User: Which surface of the DUF4145 domain-containing protein does this 63-residue minibinder cover?

Target: MYNPVTVTTYPMPDKSNDRPDWIWDLSSIDPQLATILTQTYDAKSTGALILAAVGLRTALDRATEFLKIDPGLSLEKKVDVLKSNGFIGETEAIVLATVANAGNAAAHRGWSPNEPEFRELLTALEQFVARTVVSGKSVYEIAKRIPPRHPRPGKALPE

Starting binder: SEPTIAELEEMLADELEWLARGRRHLKKAKNPETREFNRQELEKTKAIVDALREAIKEKEAAQ

Predicted starting complex, target first:
Amino acid sequence: MYNPVTVTTYPMPDKSNDRPDWIWDLSSIDPQLATILTQTYDAKSTGALILAAVGLRTALDRATEFLKIDPGLSLEKKVDVLKSNGFIGETEAIVLATVANAGNAAAHRGWSPNEPEFRELLTALEQFVARTVVSGKSVYEIAKRIPPRHPRPGKALPE
Amino acid sequence: SEPTIAELEEMLADELEWLARGRRHLKKAKNPETREFNRQELEKTKAIVDALREAIKEKEAAQ
């Protein structure tokens, strides 16, 4: 379907629908993940919570691909692997498994979380992505600045 | 309820900062997929900035 008459207008931004500050940084790391998240936010902003829930699942799956989890596994199994590998604890594993299940229900049965439930799942996904995908690069830069336990002779500490 | 001029100006400041950050990222982006993401987001952000400016102008004229 195409729009035969294009009116270039955008809805006014919703002050309560903040995009994470790190989206631009993410676009330099994994632009496809940034696109999936942006489309998820767009769907949420229009009240399309079925599509937004599918977006959360898609974003989670893309993040596991970034982390090199076996792409042949179901997303539910990939969450189990994230827990086994120590990327996430038990509580985060339950919430991310819920993201996977909610997205599956949305895609196959037209079900969606209500708005507070969606916000909770989105927050968990954002925290996971920020910590494992975005901050992985930032933490690497911090690690380079930490002085060794026994600095090598002749090496000055940064600063 | 409808936003006040002050609220619209706050939203505009936020969008201008988002625009500035996007421009900086596009300037240094080499990957074509990254550049396309940045271009699309900048286009949307510019349209929102224009809409916010028009909304403020309309409210000021109504005073």

Expert: Its two helices cover a helical patch around the target's W24 and S27, plus a neighboring loop running from M12 to D21. All structures and outcomes here are computed, with no experiment behind them.

User: Is W18→Y in the binder expected to enhance or reduce affinity?

Expert: It is expected to enhance it, and this variant becomes the current lead. Like tryptophan, tyrosine on helix 1 rests against target R19, I23 and W24 and has a backbone hydrogen bond with W24. The smaller ring may fit more comfortably, but the unchanged contacts don't explain the gain.

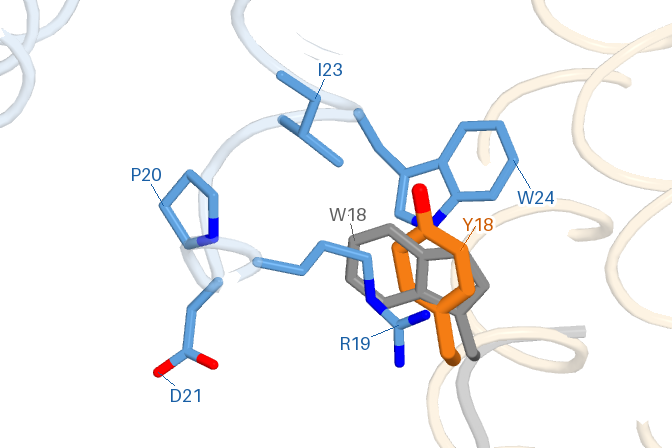
W18→Y, with the old side chain gray, the new one orange, and target residues including R19, I23 and W24 blue. Dashes in these pictures mark polar contacts in a single prediction; the discussion ignores those that don't recur across predictions.

User: True or false: G22→H with K44→E would outperform the current lead.

Expert: False, it is predicted to fall far short. In the lead, G22 on helix 1 grazes target W24, and K44 on helix 2 forms a salt bridge with target D42. The variant cannot be placed reliably. Crowding by histidine or repulsion between acids could be responsible.

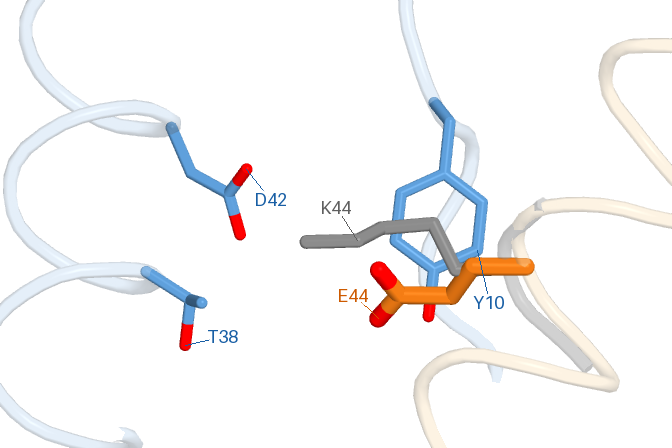
K44→E, overlaid on the earlier design's pose, near target Y10, T38 and D42.

User: Is the H25→R variant a stronger or weaker binder than the current lead?

Expert: Much weaker, by prediction. Histidine on helix 1 lies against target W24. Arginine keeps that contact and adds a salt bridge to target D25, so the contacts leave the drop unexplained. Perhaps a compact ring suits this spot better.

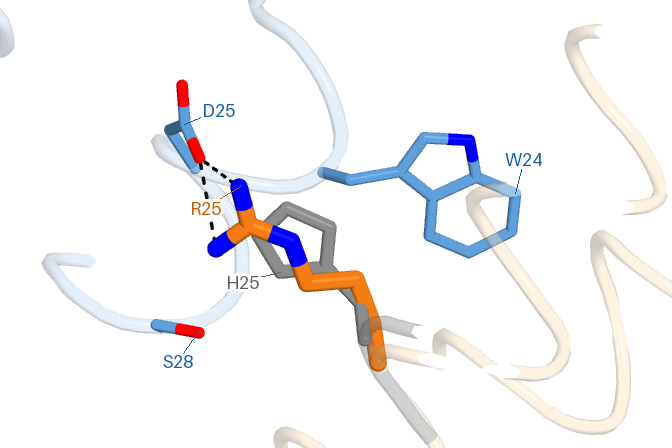
H25→R beside target W24, D25 and S28.

User: Should Y18→N raise or lower affinity?

Expert: It is expected to lower it. Asparagine still touches and hydrogen-bonds to target W24, but gives up tyrosine's packing against R19 and I23. Nearby, binder F37 shifts from target W24 to I23, and target R19 trades binder E15 for E41. A small amide probably covers too little of this patch.

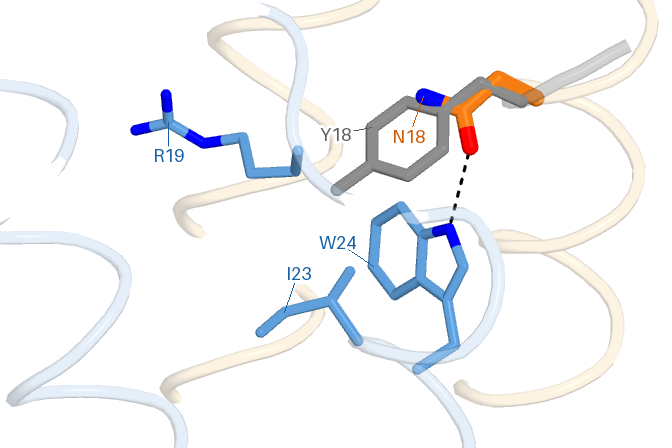
Y18→N beside target R19, I23 and W24.

User: True or false: N38→K would bind better than the current lead.

Expert: False, it is predicted to bind less well. Asparagine on helix 2 touches target W24 and hydrogen-bonds to S27. Lysine touches both but bonds to S28 instead, while binder T34 loses its packing against target S27. This suggests that S27 is the more useful partner.

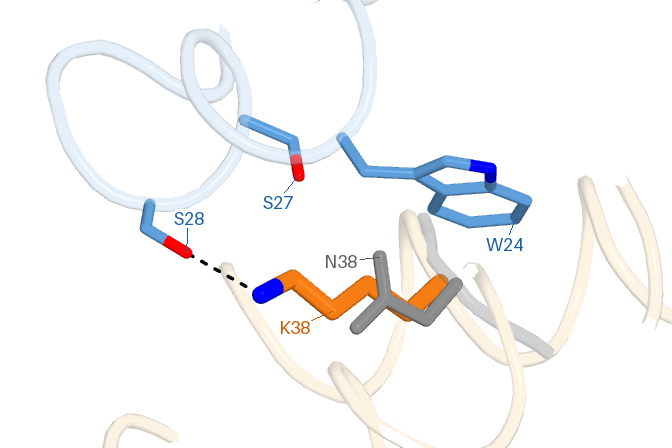
N38→K beside target W24, S27 and S28.

User: Does N38→Q make a stronger or weaker binder?

Expert: Stronger in the predictions, so Q38 joins Y18 in the current lead. Glutamine preserves both the contact with target W24 and the hydrogen bond to S27. Its extra carbon may let the amide sit at a better angle, though the contacts show no difference.

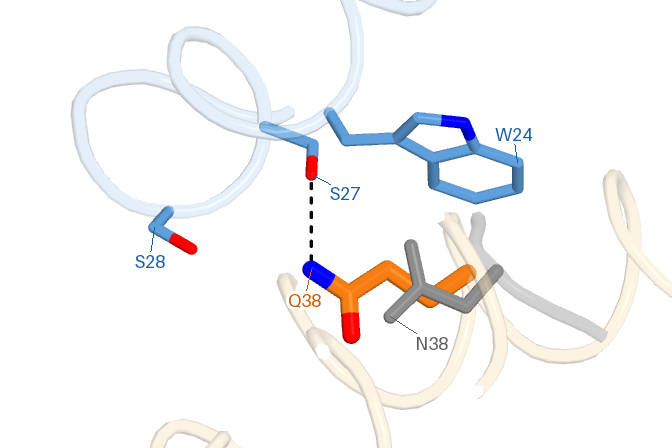
N38→Q beside target W24, S27 and S28.

User: Is R21→K expected to enhance or reduce affinity?

Expert: Neither is expected, and R21 stays. Lysine on helix 1 still leans on target W24 but drops arginine's hydrogen bond to the D21 backbone. Binder F37 replaces Y18 against target I23, and binder M11 reaches target P13 and D14, which may compensate.

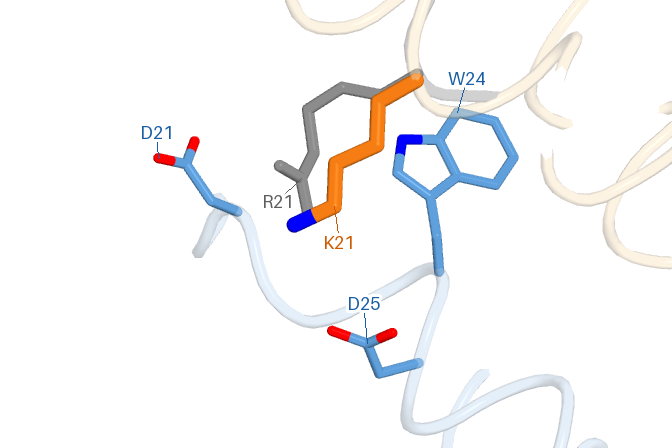
R21→K beside target D21, W24 and D25.

User: True or false: T34→V would beat the current lead.

Expert: False, a tie is predicted, and T34 stays. Threonine on helix 2 touches target S27 and S28 and hydrogen-bonds to the S27 backbone. Valine, similar in shape but lacking the hydroxyl, settles against target S28 and P31. A new hydrogen bond from binder Q38 to target S28 may help offset the loss.

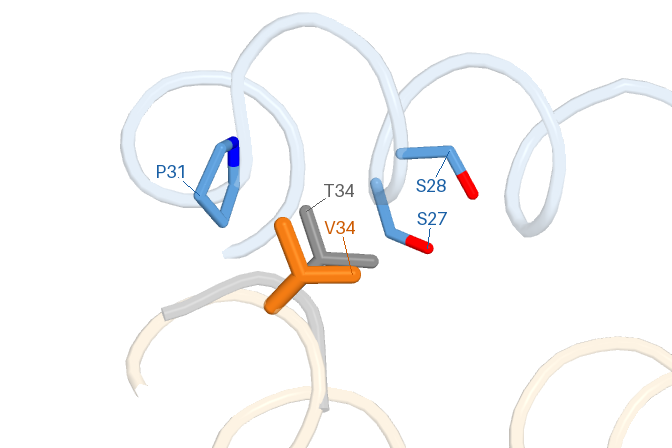
T34→V beside target S27, S28 and P31.

User: Is the T34→H variant stronger or weaker than the current lead?

Expert: Far weaker, as modelled. Like valine, histidine exchanges the bond to target S27 for contact with S28 and P31, so that exchange alone is an unlikely cause. Here binder E33 also loses touch with target P31, hinting that the larger ring disturbs this edge.

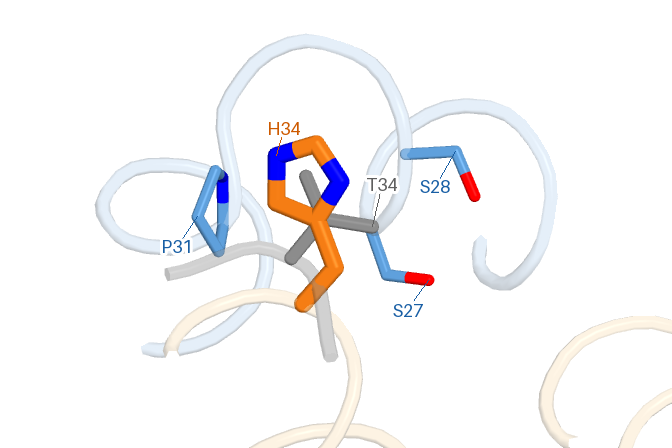
T34→H beside target S27, S28 and P31.

User: Should E7→Q raise or lower affinity?

Expert: It is expected to do neither, so E7 remains. In this trial neither side chain makes lasting contact with the target from helix 1, which may be why removing the charge matters little.

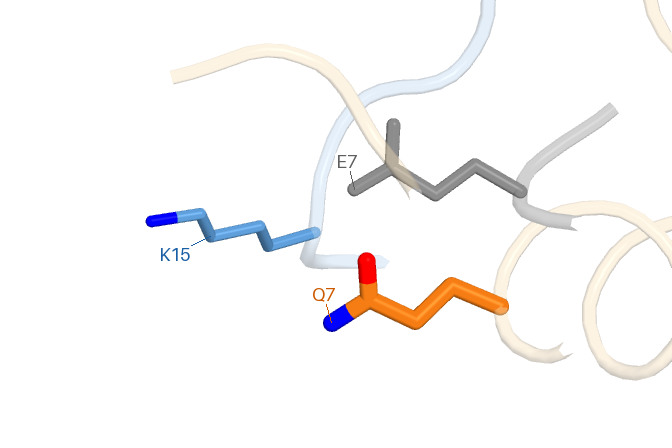
E7→Q near target K15.

User: True or false: Y18→P with Q38→Y would outperform the current lead.

Expert: False, predicted binding is far worse. In the lead, both binder residues touch target W24, with Y18 also covering R19 and I23 and Q38 bonding to S27. No dependable arrangement emerges for the variant. Proline could distort helix 1 and tyrosine could crowd the interface, but this trial cannot separate them.

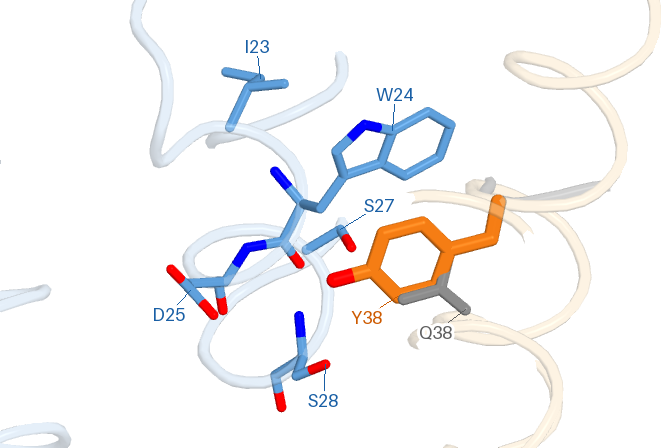
Q38→Y, overlaid on the earlier design's pose, near target W24, S27 and S28.

User: Does D14→K with E15→R give a stronger or weaker binder?

Expert: A stronger one is predicted, and both helix 1 changes enter the current lead. Before, binder D14 brushes target R19 and binder E15 forms a salt bridge with it. Afterward, K14 has no steady partner and R15 lies against target N17. Target R19 pairs with binder E41 instead, despite the like charge of binder K44 nearby, and binder M11 meets target K15. Positive charge may suit a loop carrying several aspartates, but neither change can be credited alone.

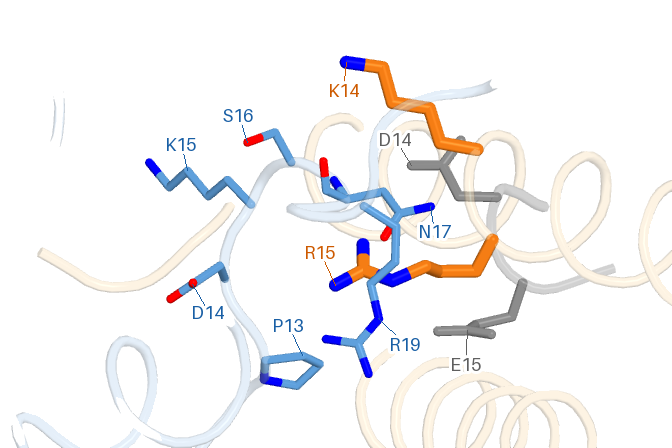
D14→K and E15→R beside target K15, N17 and R19.

User: Is A47→G expected to enhance or reduce affinity?

Expert: Neither, by prediction, and A47 stays. This helix 2 position has no persistent target contact with either residue. Glycine generally favors helices less than alanine, but no cost shows here.

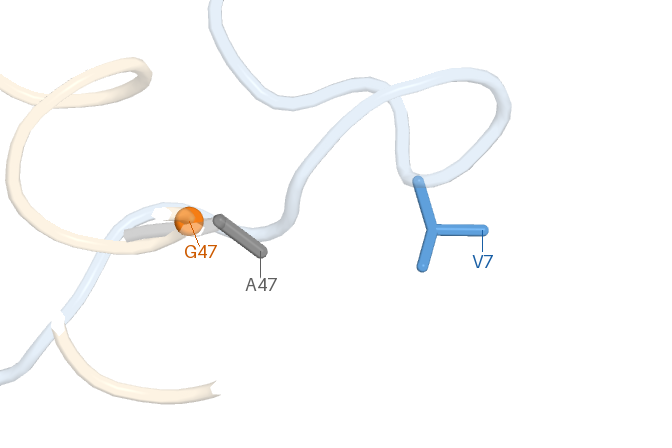
A47→G near target V7.

User: True or false: R21→K with I48→E would beat the current lead.

Expert: False, they are predicted to tie, and neither change is kept. Lysine stays against target W24 and swaps arginine's hydrogen bond and salt bridge with D21 for a salt bridge with D25. On helix 2, glutamate touches target P13 as isoleucine does. Binder K14 and R15 also pair with target D18, while binder Y18 leaves target I23, so gains and losses may cancel.

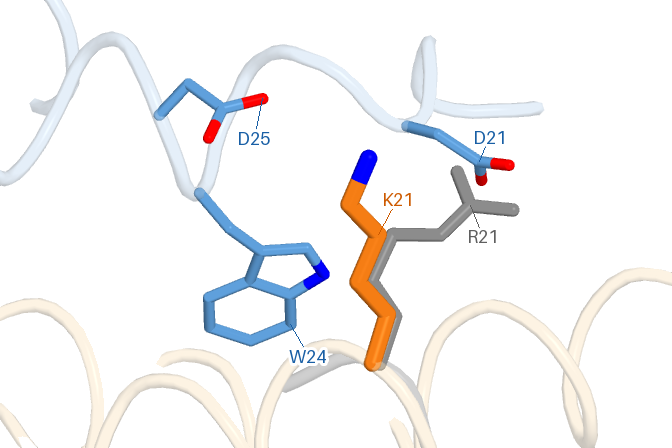
R21→K beside target D21, W24 and D25.

User: Is the variant with E7→R and Y18→V stronger or weaker?

Expert: Weaker, as computed. Binder E7 has a salt bridge to target K15 in the current lead, whereas arginine finds no stable partner. Valine only skims target W24, losing tyrosine's hold on R19 and I23. The binder shifts, and its F37 leaves target W24. Either change could contribute, though the lost packing echoes Y18→N.

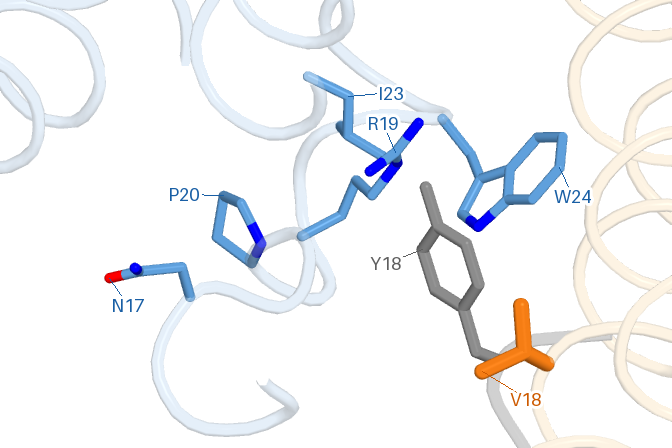
Y18→V beside target R19, I23 and W24.

User: Should T34→L raise or lower affinity?

Expert: It is expected to lower it. Leucine touches target S27 and S28 but cannot make threonine's hydrogen bond. Binder E33 parts from target P31, as with histidine, and binder F37 from target W24. Since valine is tolerated, size or shape seems the likelier problem.

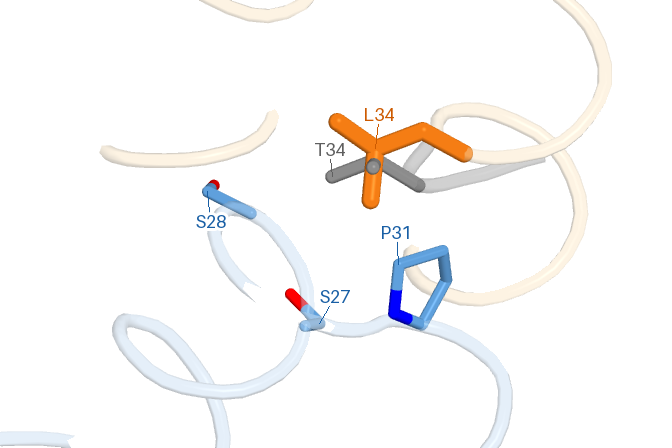
T34→L beside target S27, S28 and P31.

User: Which design comes out best overall?

Expert: The one carrying D14→K, E15→R, W18→Y and N38→Q. It is predicted to bind far better than the start, with a confidently modelled interface.

Final binder: SEPTIAELEEMLAKRLEYLARGRRHLKKAKNPETREFQRQELEKTKAIVDALREAIKEKEAAQ

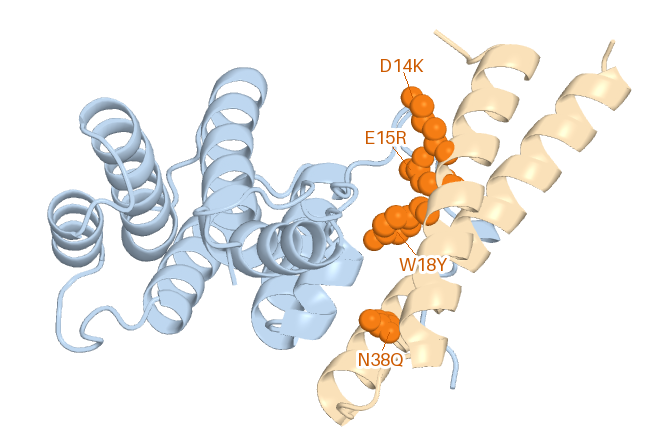
The final complex, with the target pale blue, the binder pale orange, and side chains that differ from the start as orange spheres.

User: What does this target want from a binder?

Expert: The predictions favor surrounding target W24, here with binder Y18, R21, H25, F37, Q38, E41 and L42. Binder position 18 does best with an aromatic ring that also reaches target R19 and I23, tyrosine ahead of tryptophan. Position 38 favors an amide bonded to target S27, preferably glutamine. Position 34 suits small, branched threonine or valine, and 21 accepts arginine or lysine.

Along the target's loop, the predictions prefer the binder's basic K14 and R15, taken together, to the original acids. Binder E7, E41 and K44 supply salt bridges to target K15, R19 and D42, respectively.

They disfavor small replacements at binder position 18, histidine or leucine at 34, lysine at 38, and the G22→H with K44→E and Y18→P with Q38→Y pairs. They also disfavor arginine at 25, despite its added salt bridge.